A phenylalanine near the end of a helix marked this site on the DNA/RNA-binding protein Alba, alongside a second helix bearing both nonpolar and polar side chains. The binder was a nanobody (VHH). All structures were modelled, and the binding outcomes drawn from them were predictions rather than measurements.

Target sequence: MPEDNVIFVGNKPVMNYVLAAVTQFNEGAKEVTIKARGRAISRAVDTAEVVRHRFLTDVEIDRIQISTEELASEKGEKINVSSIEIFLKRPRAATD

Starting nanobody: QWQLVESGGGLVQAGGSLRLSCTASGFTYRVPVMGWYRQTAGNEREWVAFILGSSLTAYADSVKGRFTISRDNAKNTVYLQMNSLKPEDTAVYYCATLEREERRVIDPDLYWGQGTPVTVSS

The two are predicted to dock like this:
């Protein structure tokens, strides 16, 4: 499933997304993807860095992809926005 | 609808201990992520501790070594044992959980209890 272990970052506090990512790794995920659009991209980067530096120091950034997506605005107009996918991995997610 | 109800707050002397509890109600068979935040007057809420699943715990640096989070799954209750309390620990303590659909996190919301006040006097 392509949507498993994907966290969509919006405008909530960074810690919401951090807890979601850490939970996925704690449940045995070997890779978690953080996805964001537009202004939420900065928050997605913050999320990845807090996970790696404050919570799970063995997690690494595997790759980062950027792209353009076409979305509907709140008024129904079509808009293009930048997007990011940050692929986090736990190289030795050993359980004991 | 599920709810989170905190208890155990109160007035305590510096160096003392308190045990906070948070009981989930309105759930039948859930084991969500649970944690504690606190808020002092004029400041943002800050995370204190959380427990994920049955065994992963994490603590803010300011409380590490003094506070212990634990869970009683039979009672749907999480606890925060607070030892060696300092006046700086004075705050309203909030239980929080992260709602999650089965195998993915679509839109992580933190849901909050009403808060239980803790006052640590010098």
């Amino acid at each position: 499933m392509p949507e498993d272990n994907v966290i969509f970052v919006g405008n909530k506090p960074v810690m919401n997304y951090v807890l979601a990512a850490v939970t996925q790794f704690n449940e045995g995920a070997k890779e978690v993807t953080i996805k964001a659009r537009g202004r939420a991209i900065s928050r997605a980067v913050d999320t990845a860095e807090v996970v790696r530096h404050r919570f799970l120091t063995d997690v690494e950034i595997d790759r980062i992809q950027i792209s353009t997506e076409e979305l509907a605005s709140e008024k129904g107009e079509k808009i293009n926005v930048s997007s990011i996918e940050i692929f986090l991995k736990r190289p030795r997610a050993a359980t004991d | 609808q599920w709810q989170l109800v905190e208890s155990g707050g109160g007035l305590v002397q510096a160096g003392g201990s308190l045990r906070l509890s948070c009981t989930a109600s309105g759930f039948t068979y859930r084991v969500p992520v649970m944690g504690w935040y606190r808020q002092t007057a004029g400041n943002e809420r800050e995370w204190v501790a959380f427990i994920l699943g049955s065994s992963l715990t994490a603590y803010a640096d300011s409380v590490k070594g003094r506070f212990t989070i634990s869970r009683d799954n039979a009672k749907n209750t999480v606890y925060l044992q607070m030892n060696s309390l300092k006046p700086e620990d004075t705050a309203v303590y909030y239980c929080a959980t992260l709602e999650r659909e089965e195998r993915r996190v679509i839109d992580p919301d933190l849901y909050w209890g009403q808060g239980t006040p803790v006052t640590v006097s010098s």

Numbering ran sequentially along each chain, without an antibody scheme. The target's phenylalanine, F55, and its helix from M15 to E27 initially met the binder's framework W47 and CDR2 residues F50, L52, L56 and A58. CDR3 covered more of that helix and reached the target's loop residues D4 and K12.

As a result of R104H, in CDR3, predicted affinity held about level. The arginine had only grazed target E3, whereas the histidine hydrogen-bonded to the E3 backbone and rested on target V6. Binder L56 meanwhile lost contact with target N26. The gains and loss may have cancelled, and the change was not kept.

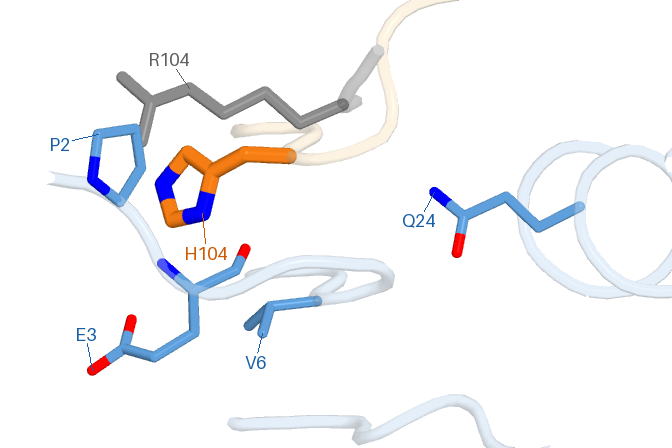
R104H beside target P2, E3, V6 and Q24, with the old side chain gray, the new one orange and target residues blue. In every panel, a dashed line is a polar contact in that particular model; only those that persist from model to model count as bonds in the text.

Introducing D107P into CDR3 lowered predicted binding. The aspartate had held target K12 through a salt bridge and a backbone hydrogen bond. Proline has neither a charge nor a backbone NH and restricts loop shape, any of which could have mattered, but the variant could not be placed reliably on the target. D107 stayed.

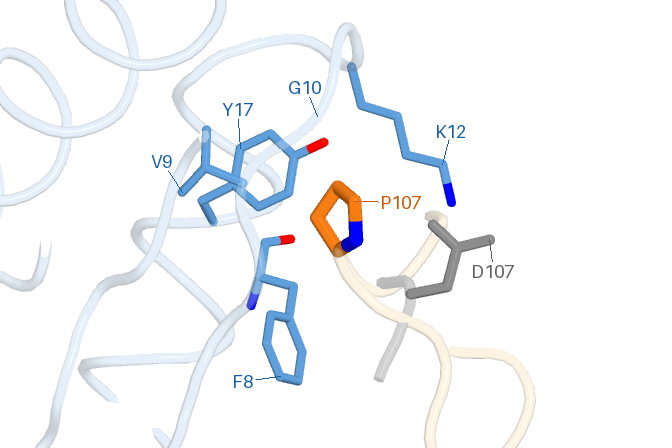
D107P, laid onto the earlier design's pose, near target F8, G10, K12 and Y17.

With L98Q, also in CDR3, the modelled interaction was favoured. Leucine had packed against target L19 and A20, while glutamine hydrogen-bonded to the backbone of target N16 and A20. Its amide probably suited polar groups that a hydrocarbon could only cover. Among the surrounding shifts, binder V33 reached target L19, and binder R100 traded its salt bridge with target E27 for a bond to the A20 backbone. L98Q was carried forward.

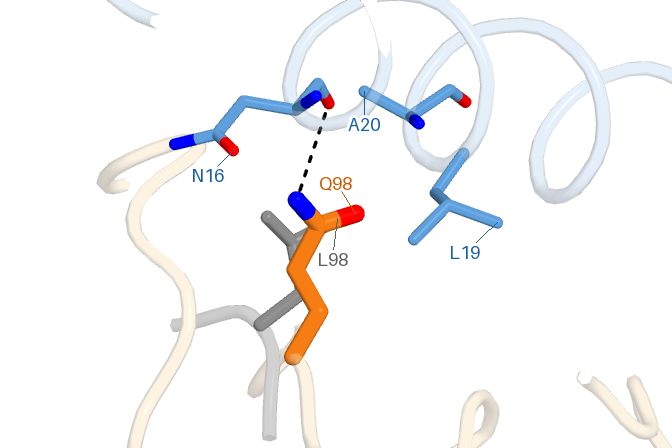
L98Q with target N16, L19 and A20.

The predicted effect of L52H, in CDR2, was a decrease in binding relative to the best design so far. Leucine had lain against target V22, T23 and F55. Histidine kept T23 and touched N26 but left V22 and F55, suggesting that a polar ring was a poor match for this hydrophobic patch. The change was dropped.

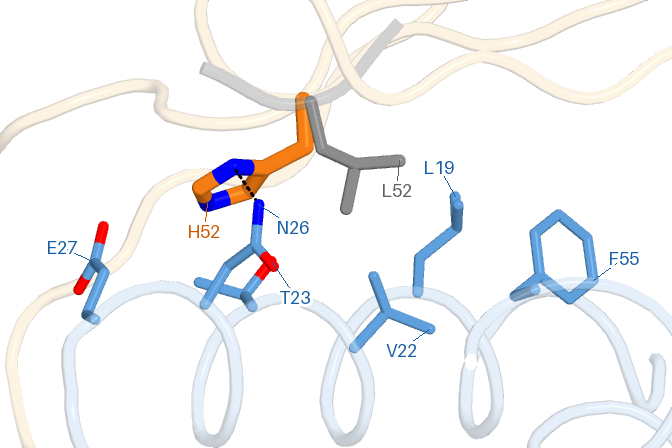
L52H among target V22, T23, N26 and F55.

As a result of L110Y, near the end of CDR3, computed affinity fell sharply. Leucine had rested against target N16. The larger tyrosine may not have fitted there, although no dependable model of the complex emerged to support that explanation. L110 was retained.

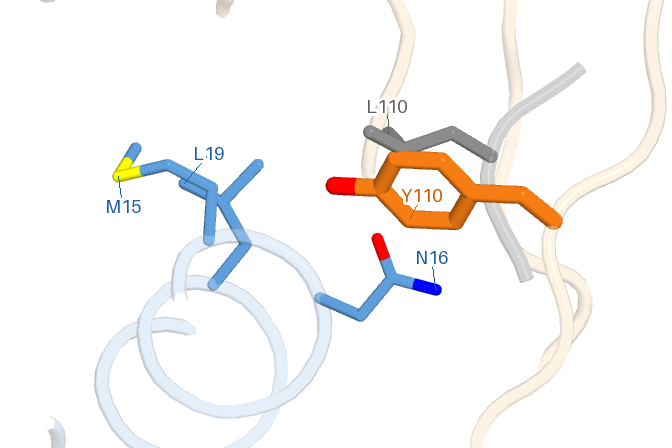
L110Y near target M15, N16 and L19.

Introducing R103K into CDR3 left predicted binding essentially intact. In the best design so far, the arginine only brushed target D4. Lysine packed against D4 and used its backbone to hydrogen-bond to target Q24 and the N5 backbone, while binder D107 lost its salt bridge to target K12. The added contacts brought no net benefit, and R103 stayed.

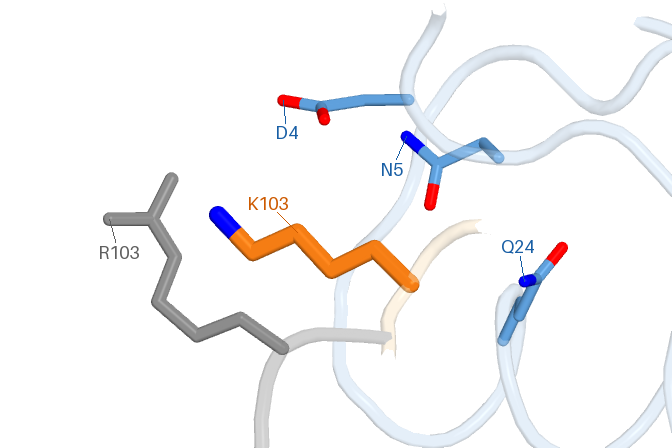
R103K with target D4, N5 and Q24, the old binder laid onto the new pose.

With A58V, in CDR2, interaction with the target was predicted to be stronger. Both side chains touched target F55, but the branched valine probably filled the space beside the ring more fully. The gain came even though binder L52 left F55 and binder D107 lost its salt bridge to target K12. A58V joined L98Q in the best design so far.

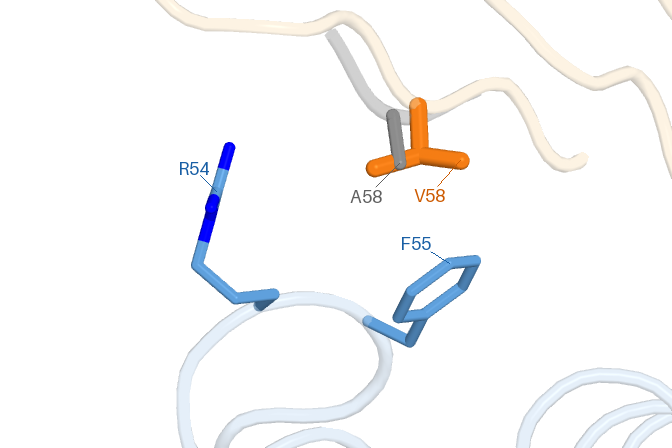
A58V beside target R54 and F55.

For L110K, the computed outcome was weaker binding. The CDR3 leucine's contact with target N16 gave way to a lysine with no stable partner. Binder Y37 gained contacts with target P13 and N16, but binder W47 and Y59 let go of target R54. A charge here may have shifted how the nanobody sat, and the change was set aside.

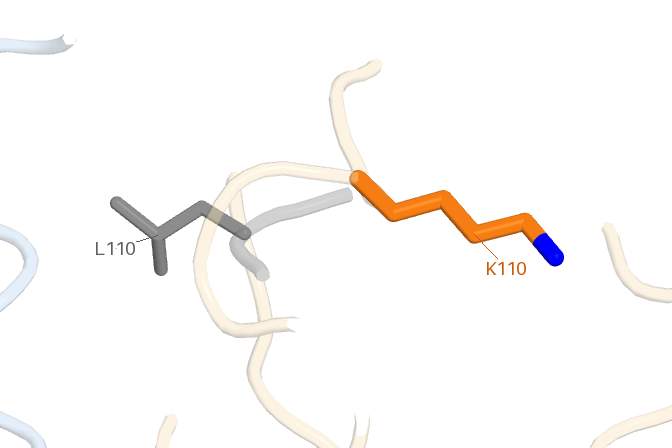
L110K, with the old binder laid onto the new pose and no target residue close enough to draw.

As a result of F50Y, in CDR2, predicted affinity dropped steeply. Tyrosine packed against target M15 and L19 just as phenylalanine had, and the shifts elsewhere, including binder L56 leaving target N26, did not explain so large a loss. One plausible cost was burying a hydroxyl against nonpolar side chains with no hydrogen-bond partner. F50 remained.

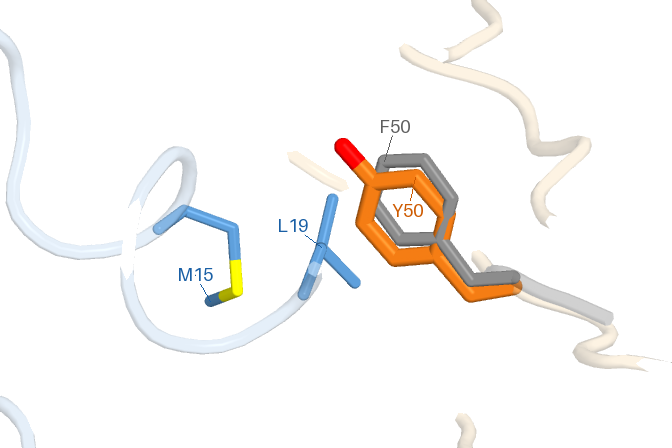
F50Y against target M15 and L19.

Introducing L56N into the binder's CDR2 reduced modelled binding. The leucine had touched both N26 and the target's own L56. Asparagine formed a hydrogen bond to target N26 but gave up the packing between the leucines, and binder V33 lost target L19. The polar bond apparently did not repay the lost nonpolar contact, so the leucine stayed.

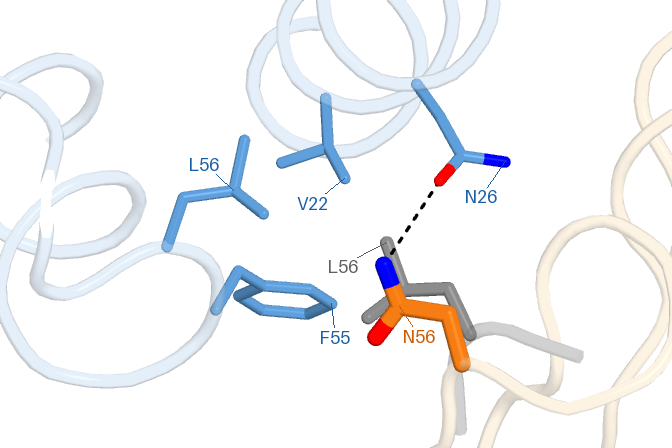
Binder L56N with target V22, N26, F55 and L56.

With G53F, in CDR2, the predicted interaction was disfavoured. Glycine had made only glancing contact with target N26, and phenylalanine found no lasting hold. Binder L52 now packed against N26 but lost its backbone hydrogen bond to it, and binder L56 lost N26 too. The added side chain seemed to disturb the loop and was not kept.

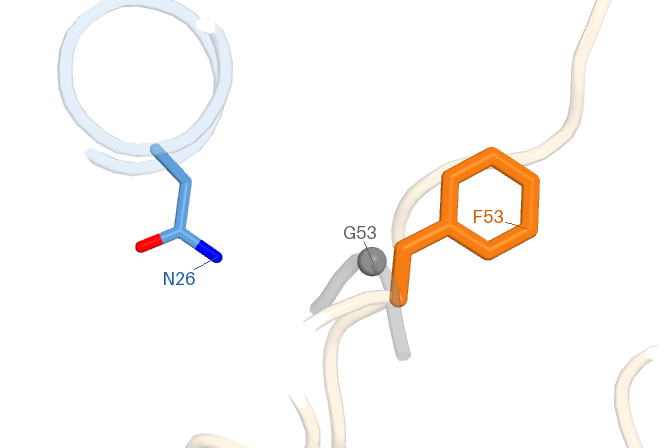
G53F near target N26.

The predicted effect of L52F was a large increase in binding. Leucine had covered target V22 and T23; phenylalanine spanned target L19, V22, N26 and F55 and kept the backbone hydrogen bond to N26. Binder W47 and F50 also closed onto F55, although binder Y59 and D61 lost their polar links to target R54. The broad nonpolar ring probably completed a hydrophobic cluster across both helices. L52F was carried forward with L98Q and A58V.

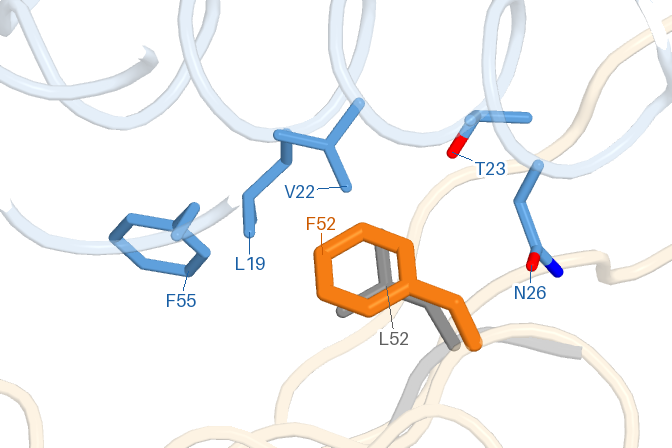
L52F among target L19, V22, T23, N26 and F55.

As a result of V58W, computed affinity decreased greatly. Tryptophan kept valine's contact with target F55 and added packing and a hydrogen bond at target R54, but binder W47 and F50 both came off F55. Taken with A58V, this suggested room for a modest side chain, beyond which extra bulk displaced the neighbours. V58 stayed.

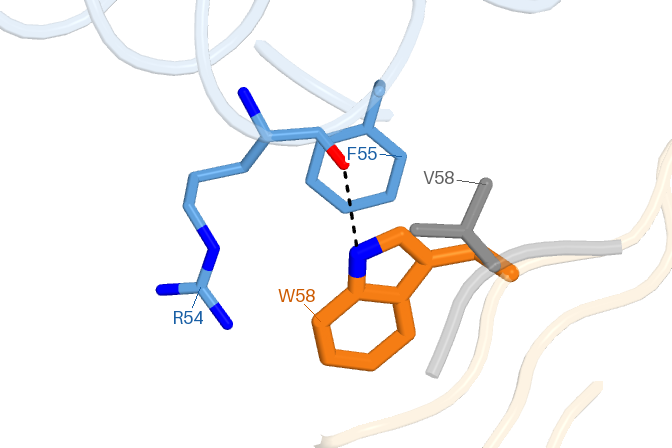
V58W beside target R54 and F55.

Introducing R103A left expected binding about where it was. In the best design so far, this CDR3 arginine touched target D4 and hydrogen-bonded to N5. Alanine still touched D4, and its backbone bonded to target Q24. The long, charged side chain therefore appeared dispensable, but its removal offered no advantage and was not adopted.

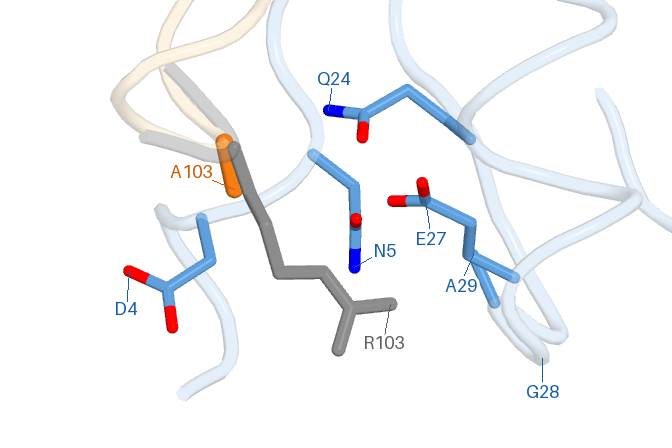
R103A near target D4, N5, Q24 and E27.

With F50I, the modelled interaction was largely unaffected. Phenylalanine had reached target M15, L19 and F55, whereas isoleucine touched only L19, and binder Q98 lost its own packing there. Set beside F50Y, this implied that nonpolar character mattered more at this position than an aromatic ring. The best design so far kept F50.

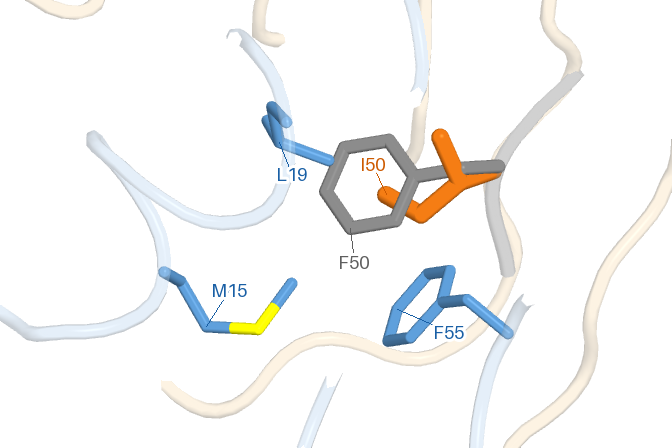
F50I with target M15, L19 and F55.

For F52M, the prediction was much weaker binding. Methionine retained target V22 and F55 but lost L19 and N26, including the backbone hydrogen bond, and binder W47 and F50 withdrew from F55. New salt bridges to target R54 and E27 did not compensate. A flexible chain apparently could not support the cluster as the flat ring had, and F52 remained.

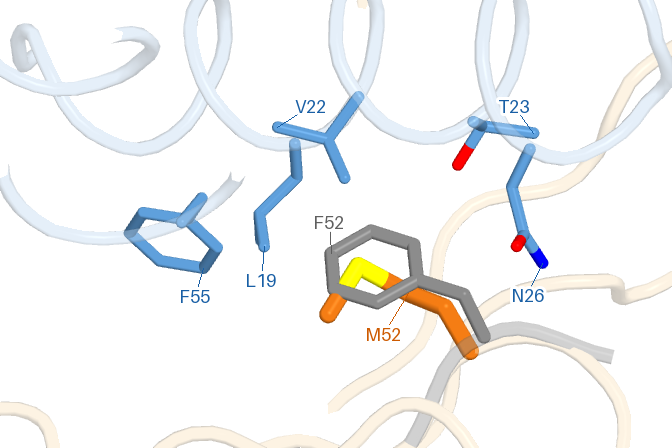
F52M among target L19, V22, T23, N26 and F55.

As a result of G53A, predicted affinity fell a long way. Glycine's faint contact with target N26 disappeared. Binder S54 gained a hydrogen bond to N26, but binder F52 lost its backbone bond there, and binder W47 and F50 lost target F55. Both replacements at position 53 broke that backbone bond, suggesting that the loop needed a conformation most accessible to glycine. G53 was kept.

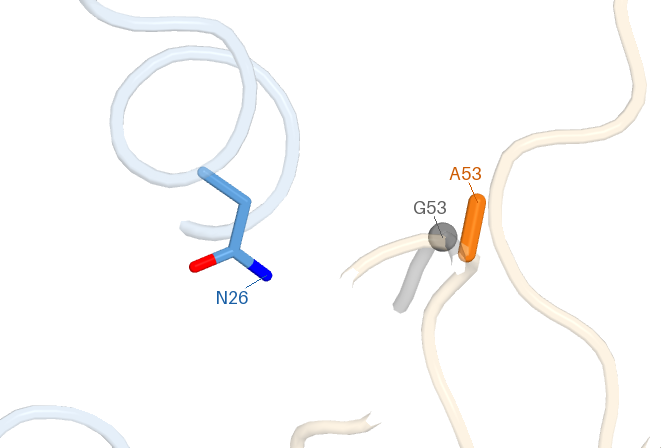
G53A near target N26.

Introducing R104H again, now into the best design so far, left computed binding about the same. Here the arginine formed a salt bridge with target E3, while histidine only skimmed target E3, N5, V6 and Q24. That bridge, probably exposed to water, seemed to contribute little. R104 stayed.

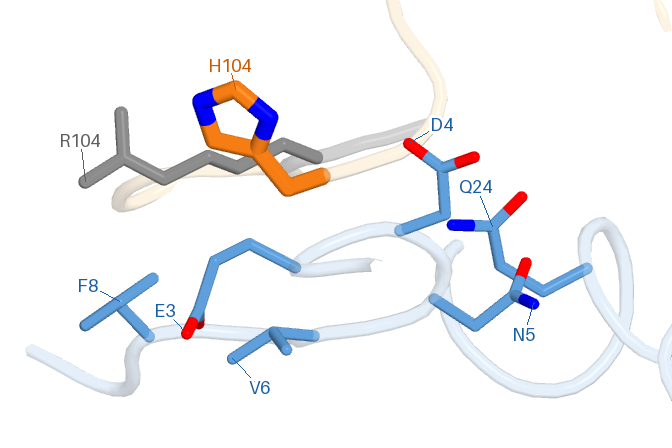
R104H with target E3, N5, V6 and Q24.

With P32S, in CDR1, the predicted interaction was neither clearly favoured nor disfavoured. Proline had packed against target T23, which serine scarcely reached. Binder V33 replaced Q98 in packing against target L19, and binder R100 gained a salt bridge to target E27, perhaps offsetting the loss. The change was not carried forward.

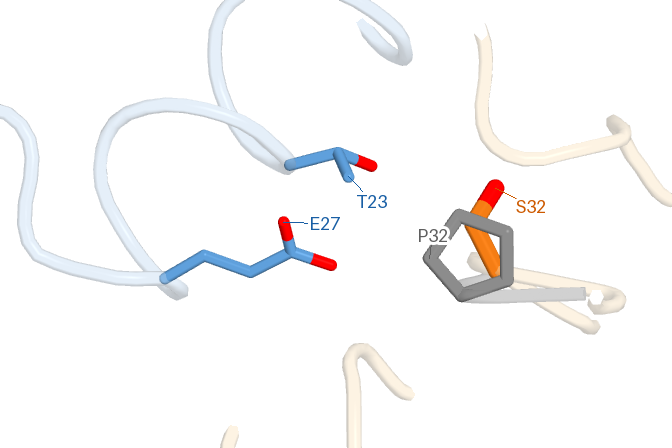
P32S beside target T23 and E27.

The best design overall combined L52F, A58V and L98Q. It was predicted to bind far better than the starting nanobody, and its interface was modelled with confidence.

Final sequence: QWQLVESGGGLVQAGGSLRLSCTASGFTYRVPVMGWYRQTAGNEREWVAFIFGSSLTVYADSVKGRFTISRDNAKNTVYLQMNSLKPEDTAVYYCATQEREERRVIDPDLYWGQGTPVTVSS

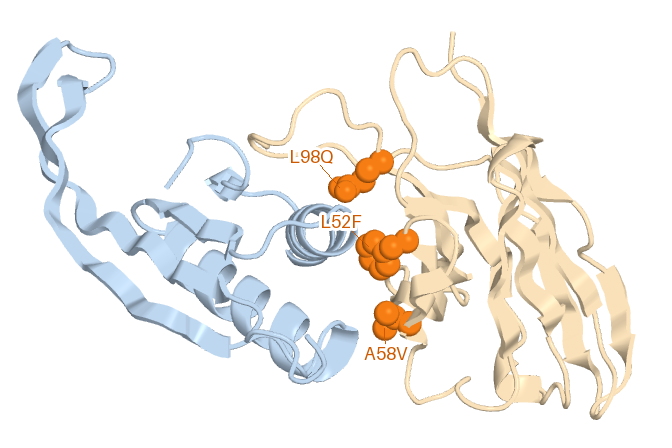
The whole final complex, with the target pale blue, the binder pale orange and the side chains that differ from the start shown as orange spheres.

The predictions favoured, above all, a close-fitting nonpolar cluster around target F55, L19 and V22. On the binder, that meant phenylalanine at 52, a compact valine at 58, phenylalanine or isoleucine at 50 and leucine at 56, with W47 packed alongside, though never varied. Glycine at 53 appeared to preserve the neighbouring backbone bond to target N26. In CDR3, the models preferred glutamine at 98 for bonding to the target's helix backbone, aspartate over proline at 107 beside target K12, and leucine over tyrosine or lysine at 110. Binder positions 32, 103 and 104 tolerated the replacements tried without gaining from them.

The predictions argued against polar groups at binder positions 50, 52 and 56, flexible methionine at 52, tryptophan's bulk at 58 and a side chain at 53. Extra hydrogen bonds or salt bridges at the edge of the site did not rescue the predicted binding of variants that loosened the packing around target F55.